# Minibinder substitutions against a Xanthomonas helix-turn-helix regulator

The binder covers a largely helical surface of its target, a helix-turn-helix transcriptional regulator from Xanthomonas. Hydrophobic side chains make up much of this surface, alongside an arginine, a glutamate and loop lysines.

Target sequence: MDIGVRLMQARRNAGFTLRELAALLGVAHSTLGHWENNRSVPNARHLLKIAELTGVDAYVLLTGKPSKLNQTDSDSLPLPVGKRMA

Starting minibinder, 94 residues: SQRERDLAGYEFFLESAFDNFARGELTESELRWLARFIIDAITEALGGDIELVRQRKAKVRRYLRENYGGDPALFRTLDNVAAAEFDRFIRALQ

Structure prediction before any mutation:
């Protein structure tokens, strides 16, 4: 499966229009449209942000394979900045 | 093949994660987390072939030296993350 279809499905399932998600990402909605159509590829920072905003694990977005969270407890994974501050 | 296309994409994402960190766009925790699951995807795409995974470790470390070798502190951080996360999977394959 191409990543563009997974990006579009994650966006739609989270209830975002193209314009809404693009605004949250800080990109033009045409840029997000190009990612969803496989005309260009998001970088890792944007992939991470899409995962956070849509609730779809970045591994699932990247690979199309089952989420690592479903397979194991996430205790062994580093958490974003917030945990580091504790 | 489809696996070769997937592998090329995963490698591009991994390099972009290091580039994003180098630009201050990711924390070190975010970099390590991204690297871990991207290298997991690379390892799977290589069929768990330990020798091929070692070659990809070397390829990524060469990329980091070529692009960041002029900043020793930054290069050391990136290189340590790359080595540690690849070695996690290499060790699991042994």
């Amino acid at each position: 499966m191409d990543i563009g279809v997974r990006l579009m499905q994650a966006r739609r399932n989270a209830g975002f229009t193209l314009r809404e998600l693009a605004a949250l990402l800080g990109v033009a909605h045409s840029t997000l449209g190009h990612w969803e159509n496989n005309r260009s590829v998001p970088n890792a920072r944007h992939l991470l942000k899409i995962a956070e905003l849509t609730g779809v694990d970045a591994y699932v977005l990247l690979t199309g394979k089952p989420s690592k969270l479903n397979q194991t407890d996430s205790d062994s994974l580093p958490l974003p900045v917030g945990k580091r501050m504790a | 093949s489809q696996r070769e296309r997937d592998l090329a994409g995963y490698e591009f994402f991994l390099e972009s994660a290091f580039d994003n960190f180098a630009r201050g766009e990711l924390t070190e925790s975010e970099l390590r987390w991204l690297a871990r699951f991207i290298i997991d995807a690379i390892t799977e795409a290589l069929g768990g072939d330990i020798e091929l995974v070692r070659q990809r470790k070397a390829k990524v470390r060469r990329y980091l030296r070529e692009n960041y070798g002029g900043d020793p502190a930054l290069f050391r951080t990136l290189d340590n993350v790359a080595a540690a996360e690849f070695d996690r999977f290499i060790r699991a394959l042994q």

The binder's first helix lies against target Ile3, the stretch from Val41 to Leu47, and Leu62 and Thr63. The loop after it meets target Arg45, and the second helix crosses target Leu48, Ala58 and Tyr59 to reach Lys65 and Lys68. Every structure and binding outcome here is computed, not measured. Each variant is built on the best design so far, called the incumbent, and compared with it.

## G9L

Gly9, in the binder's first helix, has no stable contact with the target. When G9L is introduced into the starting design, predicted binding improves greatly, and the variant becomes the incumbent. Leu9 reaches target Ile3, Val41 and Leu62, while binder Phe13 gains contact with target Ala44. Leucine probably fills a hydrophobic gap, and may also steady the helix.

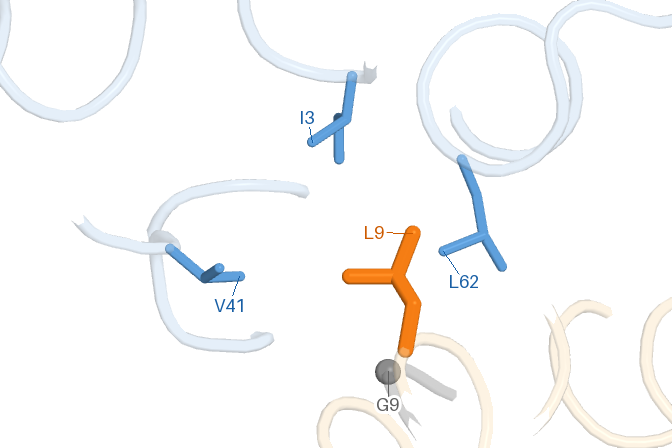
G9L with target Ile3, Val41 and Leu62, showing the old residue in gray, the new side chain in orange and the target's residues in blue. These views use one predicted model apiece and draw its polar contacts as dashes; the discussion ignores those that don't recur across predictions.

## E30I

Glu30, in the binder's second helix, rests against target Leu48, near the like charge of target Glu52. For the E30I variant, the modelled interface binds far worse. Ile30 only grazes Leu48, and binder Leu26 loses target Arg45. Any relief of charge repulsion appears to be outweighed by poorer packing.

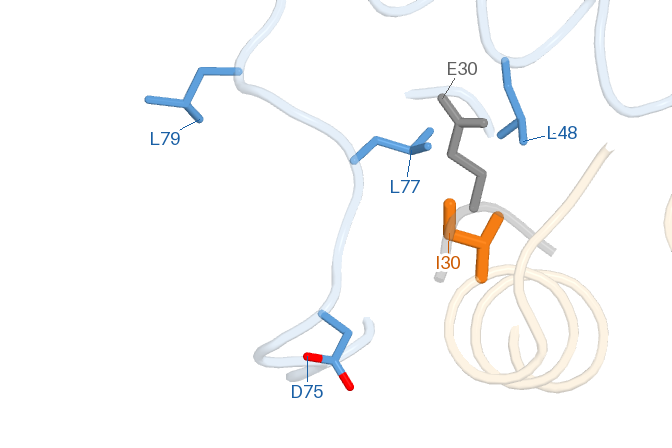
E30I with target Leu48, Asp75, Leu77 and Leu79.

## F13W and A41Y

Binder Phe13 nestles among target Ile3, Val41 through Ala44, Leu47 and Leu62, while binder Ala41, in the second helix, skims target Tyr59, Leu62 and Thr63. One would expect the variant with F13W and A41Y to bind far more weakly than the incumbent. It cannot be placed reliably on the target. Either larger ring could crowd the interface, but the pair does not show which.

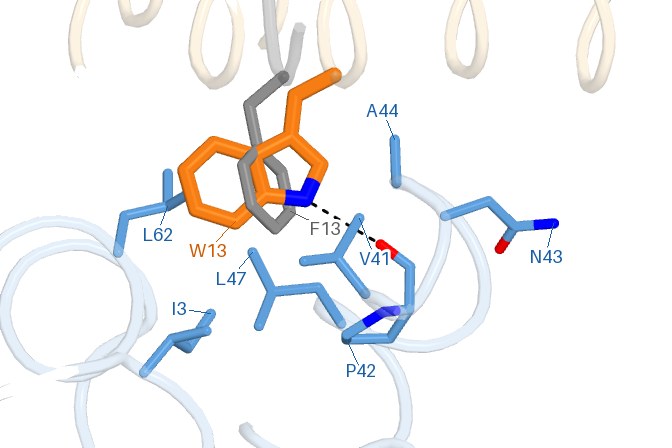
F13W with target Ile3, Val41 through Ala44, Leu47 and Leu62.

## E44D

Glu44, in the binder's second helix, hydrogen-bonds to target Tyr59 and forms salt bridges with target Lys65 and Lys68. For predicted binding, E44D is about neutral, so the incumbent stays. The shorter Asp44 keeps only the Lys65 bridge, while binder Arg88 pairs with target Asp73. The lost interactions may be minor, or offset by the new one.

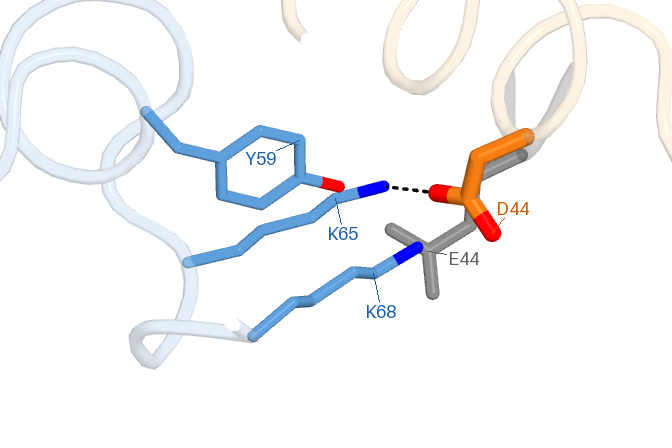
E44D with target Tyr59, Lys65 and Lys68.

## L26F and I38H

The binder's loop residue Leu26 leans on target Arg45, and its second-helix Ile38 meets target Leu62. When L26F and I38H enter the incumbent, predicted binding declines sharply. No dependable bound arrangement emerges. A bulky ring in the loop or a polar histidine beside Leu62 could be responsible.

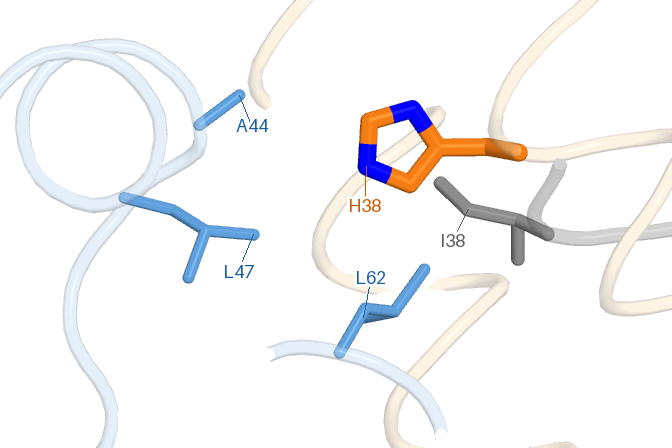
I38H with target Ala44, Leu47 and Leu62.

## F12W

Phe12, in the binder's first helix, touches target Val41. For the F12W variant, the modelled interface binds much as before, and the incumbent stands. Trp12 still touches Val41, but binder Leu9 no longer does. The larger ring seems to find nothing more to cover.

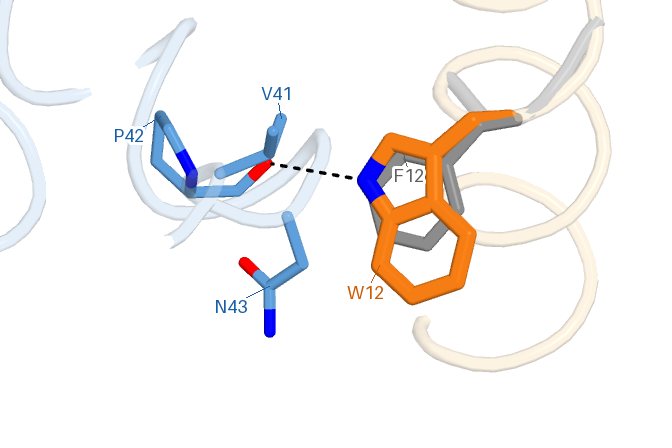
F12W with target Val41, Pro42 and Asn43.

## A41Y

This time binder Ala41, lightly touching target Tyr59, Leu62 and Thr63, changes alone. One would expect the A41Y variant to bind far more weakly than the incumbent. Its position on the target is uncertain, plausibly because tyrosine has no room here. A41Y could thus account for the earlier loss alongside F13W, leaving the effect of that tryptophan unknown.

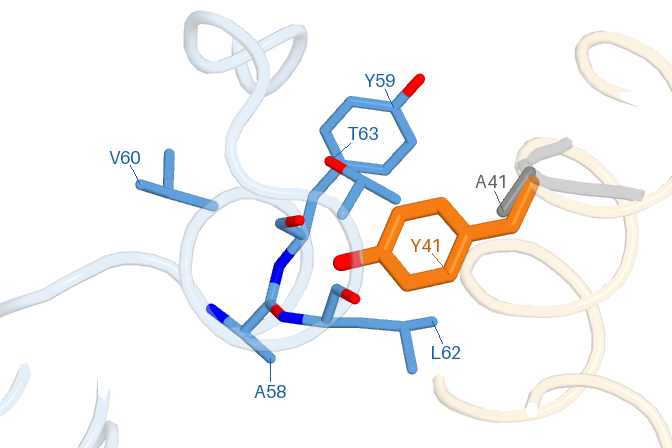
A41Y laid onto the earlier design's pose, with target Ala58, Tyr59, Val60, Leu62 and Thr63.

## R36Q and I38L

In the binder's second helix, Arg36 brushes target Ser76 and Ile38 sits against target Leu62. For predicted binding, R36Q with I38L is harmful. Gln36 finds no lasting partner and Leu38 hardly reaches Leu62. The binder shifts, separating its Leu9, Leu26 and Trp33 from target Leu62, Arg45 and Leu77, respectively. Isoleucine's shape may matter, although neither substitution is tested alone.

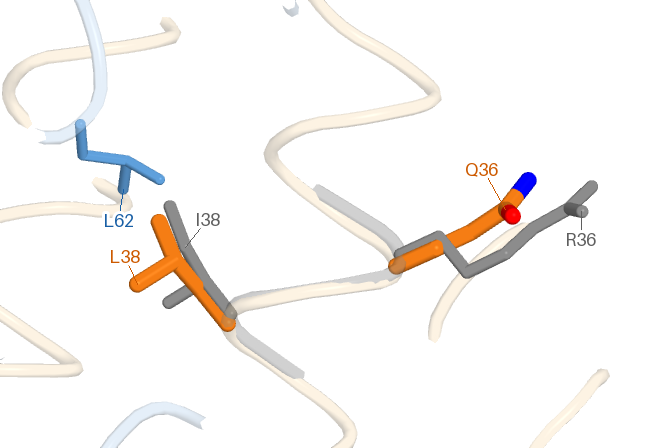
R36Q and I38L with target Leu62, the old binder laid onto the new pose.

## Y10L

Tyr10, in the binder's first helix, covers target Leu62 and Thr63. When Y10L is introduced, computed binding declines steeply. Leu10 keeps Leu62 but loses Thr63, and binder Leu9, Phe13 and Trp33 lose target Leu62, Ala44 and Leu77, respectively. Tyrosine's longer reach probably helps seat the wider interface.

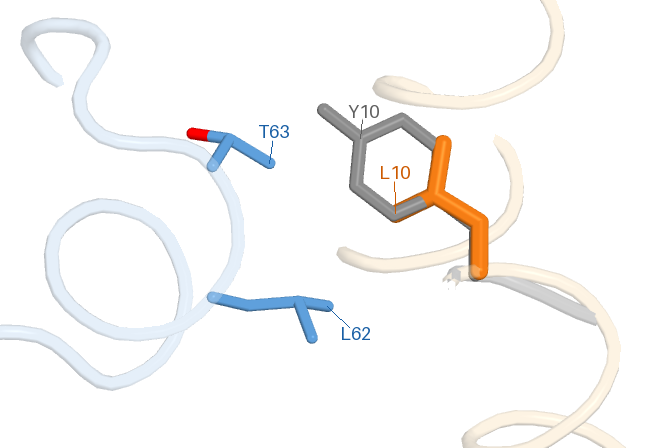
Y10L with target Leu62 and Thr63.

## E25D

Glu25, in the binder's loop, lies along target Arg45 and forms a salt bridge with it. For the E25D variant, the modelled interface binds worse. Asp25 still touches the arginine, but the bridge is gone. The charge is unchanged, so the likely cause is a side chain one methylene too short.

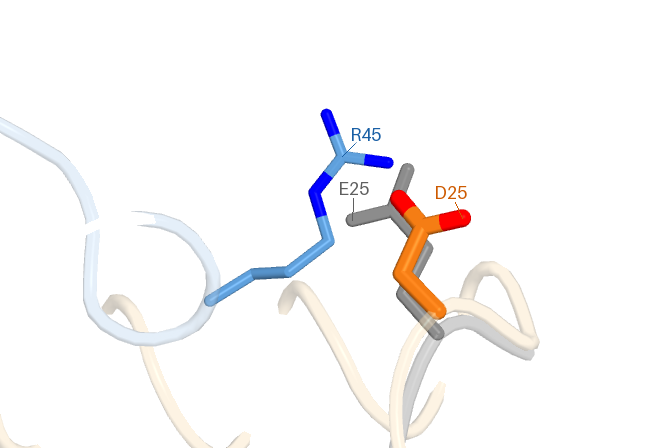
E25D with target Arg45.

## W33Y

Trp33, in the binder's second helix, spreads over target Leu48, Ala58, Ser76, Leu77 and Leu79. One would expect the W33Y variant to bind far more tightly, and it becomes the incumbent, retaining G9L. Tyr33 keeps Leu48 and Leu77 and hydrogen-bonds to target Asp57, while binder Leu34 gains target Ala44. The new hydrogen bond, or closer seating around a smaller ring, may explain the gain.

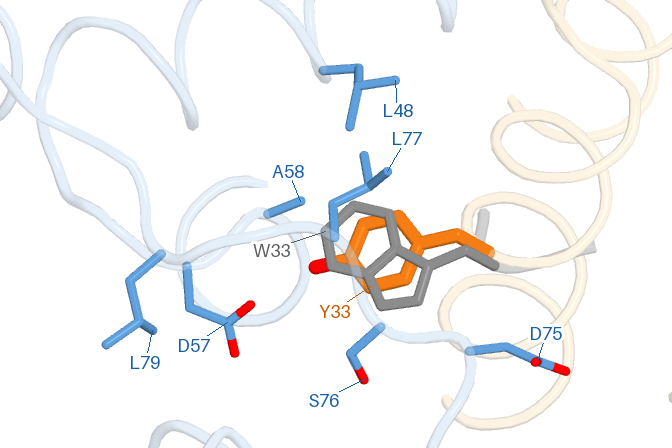
W33Y with target Leu48, Asp57, Ala58, Ser76, Leu77 and Leu79.

## L34V

Leu34, in the binder's second helix, spans target Ala44 and Leu48. For predicted binding, L34V is of little consequence, and it is not kept. Val34 holds only Leu48, which suggests that this position's contact with Ala44 is dispensable.

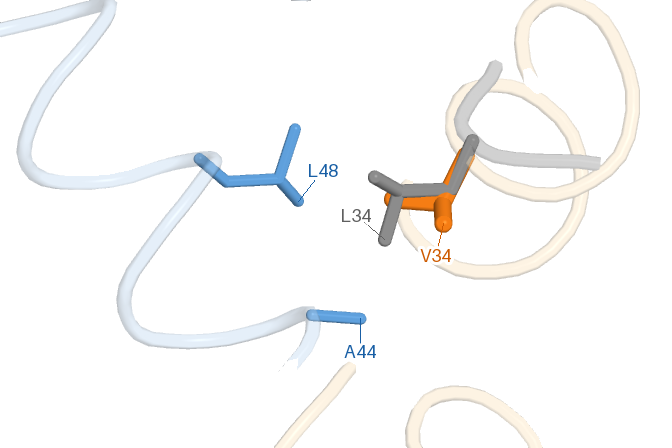
L34V with target Ala44 and Leu48.

## E44R

Binder Glu44 now has a hydrogen bond to target Tyr59 and a salt bridge to target Lys65. When E44R is introduced, predicted binding holds roughly steady, and the incumbent remains. Arg44 also bonds to Tyr59 and lies against target Lys68, which loses its bridge to binder Asp40. Since both aspartate and arginine are tolerated, charge at this position seems to matter little.

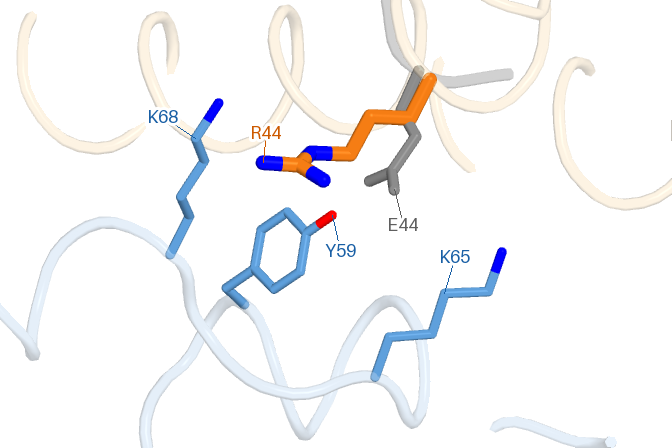
E44R with target Tyr59, Lys65 and Lys68.

## L26D

Binder Leu26 rests against target Arg45 from the loop. For the L26D variant, the interface is predicted to bind far worse. The complex has no reliable model from which to read contacts. Although aspartate could in principle pair with arginine, this position probably needs leucine's nonpolar shape, either against Arg45 or to support the loop.

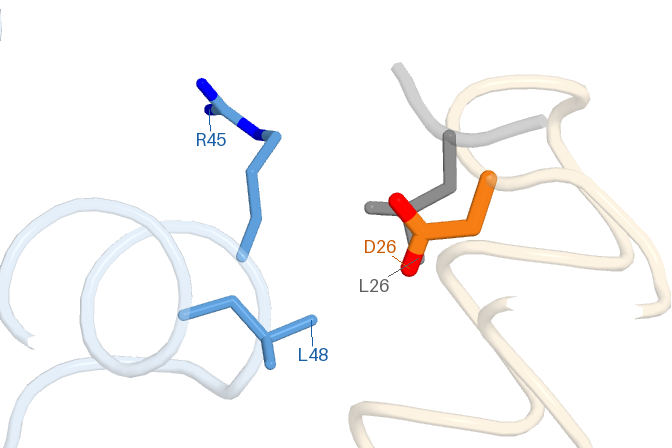
L26D with target Arg45 and Leu48.

## F12Q and F37V

Binder Phe12 touches target Val41, and binder Phe37, in the second helix, contacts target Leu47, Ala58, Tyr59 and Leu62. For predicted binding, F12Q with F37V is beneficial, and both join the incumbent. Gln12 keeps Val41, while Val37 retains only Ala58 and Tyr59. The contacts do not explain the gain. Reduced crowding is possible, but neither substitution can be credited separately.

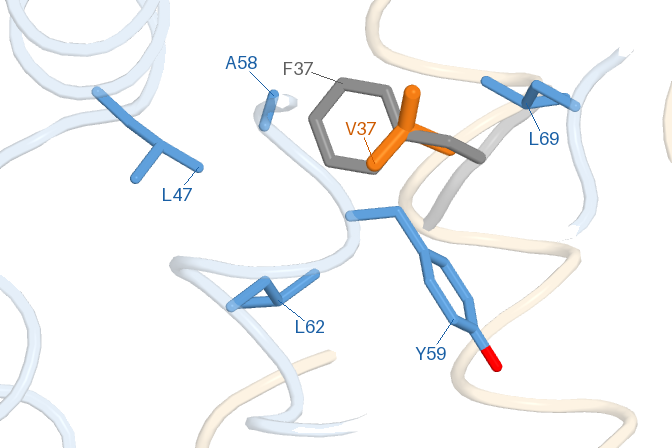
F37V with target Leu47, Ala58, Tyr59, Leu62 and Leu69.

## Y10F and A17Y

In the binder's first helix, Tyr10 covers target Leu62 and Thr63, and Ala17 just reaches target Ala44. When Y10F and A17Y are introduced, predicted binding falls greatly. Phe10 keeps only Thr63, and Tyr17 meets target Ala44 and Leu47. The binder moves, its Leu9 losing target Val41 and its Phe13 losing target Pro42 and Asn43. The added bulk may pry the helix away, though the missing hydroxyl at position 10 could also contribute.

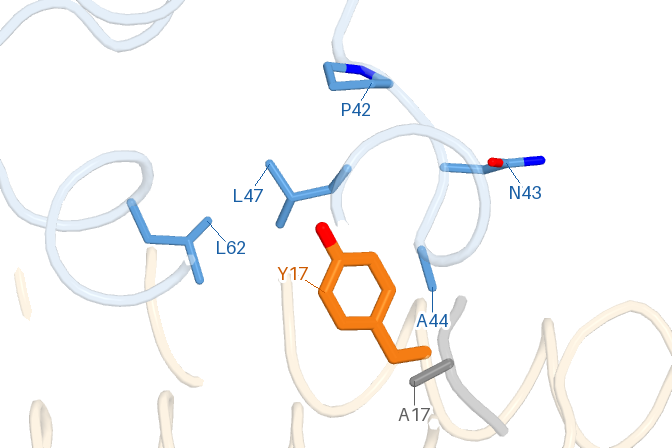
A17Y with target Pro42, Asn43, Ala44, Leu47 and Leu62.

## Q12S

Binder Gln12 lies against target Val41. For the Q12S variant, the modelled interface binds about equally well, and glutamine stays. Ser12 makes no persistent target contact. Together with the neutral F12W, this suggests that position 12 contributes little.

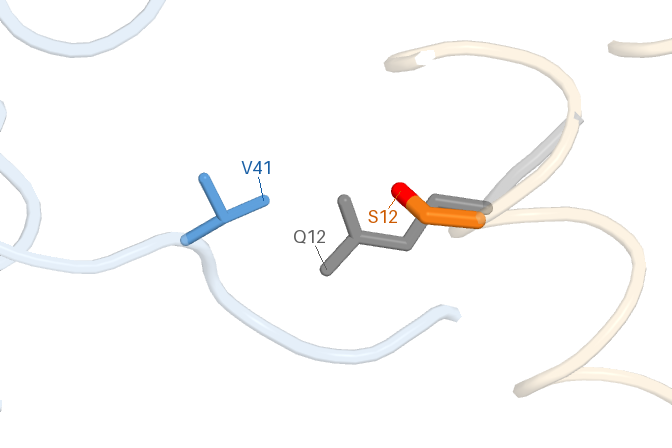
Q12S with target Val41.

## S16T

Ser16, in the binder's first helix, touches target Asn43 and hydrogen-bonds to the backbone of target Ala44. One would expect the S16T variant to bind about as tightly as the incumbent, which is retained. Thr16 preserves both interactions, so its hydroxyl apparently does the same job and its methyl adds little.

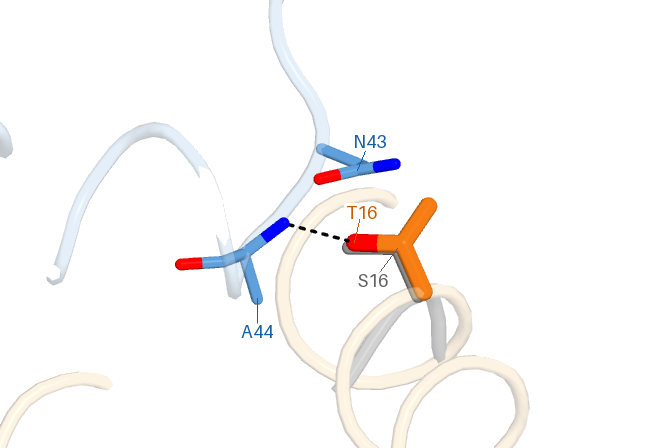
S16T with target Asn43 and Ala44.

## N20A and V37Q

Asn20, in the binder's first helix, touches target Arg45 and hydrogen-bonds to its backbone, while binder Val37 meets target Ala58 and Tyr59. For predicted binding, N20A with V37Q makes little difference, and neither is kept. Ala20 loses hold of the target. Gln37 adds contact with target Asp57 and a hydrogen bond to the Tyr59 backbone, and binder Tyr10 and Tyr33 gain bonds to the target's backbone too. Gains and losses may cancel, or both may be small.

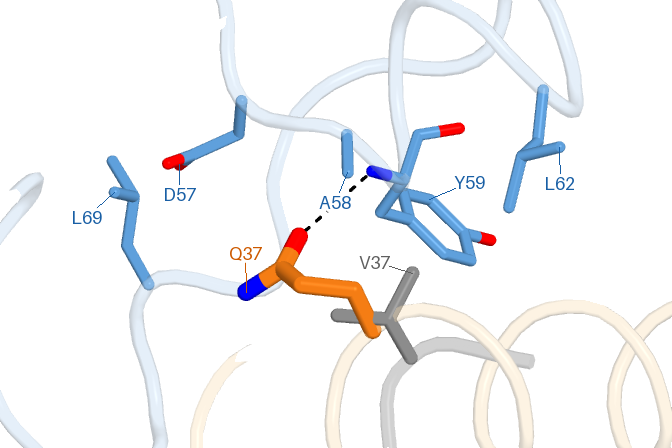
V37Q with target Asp57, Ala58, Tyr59, Leu62 and Leu69.

## G9L, F12Q, W33Y and F37V together

The best design overall carries these four substitutions. Its interface is modelled with confidence, and it is predicted to bind far better than the start. In this final model, binder Tyr33 touches target Leu48 without the bond to target Asp57, so that bond is an uncertain explanation for its benefit.

Final sequence: SQRERDLALYEQFLESAFDNFARGELTESELRYLARVIIDAITEALGGDIELVRQRKAKVRRYLRENYGGDPALFRTLDNVAAAEFDRFIRALQ

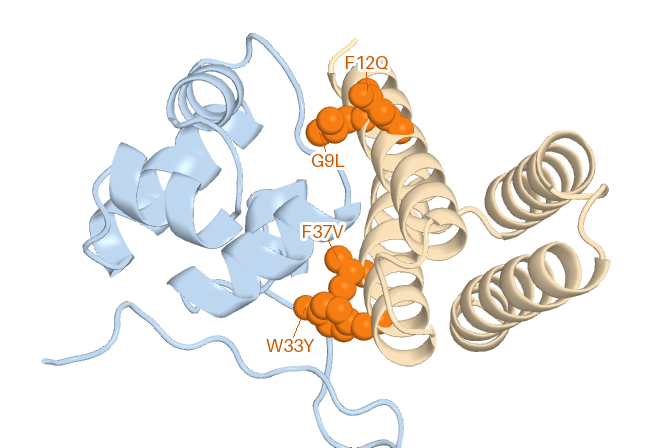
The whole final complex, with the target pale blue, the binder pale orange and the side chains that differ from the start as orange spheres.

## What this target wants from a binder

The predictions favor closely fitted hydrophobic cover over target Ile3, Val41, Leu62 and Thr63. The binder's first helix supplies it with leucine over glycine at 9, tyrosine over leucine at 10, and Phe13, whose importance is inferred from its broad contacts. In the second helix, they favor tyrosine over tryptophan at 33 and glutamate over isoleucine at 30, both against target Leu48. Binder position 37 does not appear to need a ring, and Ile38 is prudent to keep, although evidence for both comes only from paired substitutions.

Around target Arg45, the models favor a binder loop with leucine at 26 and a glutamate at 25 long enough to form the salt bridge. Serine or threonine at binder position 16 can bond to the target backbone nearby. Binder positions 12, 34 and 44 tolerate the alternatives tried.

The predictions argue against a large ring at binder position 41, aspartate at 25 or 26, and Y10F combined with A17Y. Added size seems useful only where there is a gap to fill.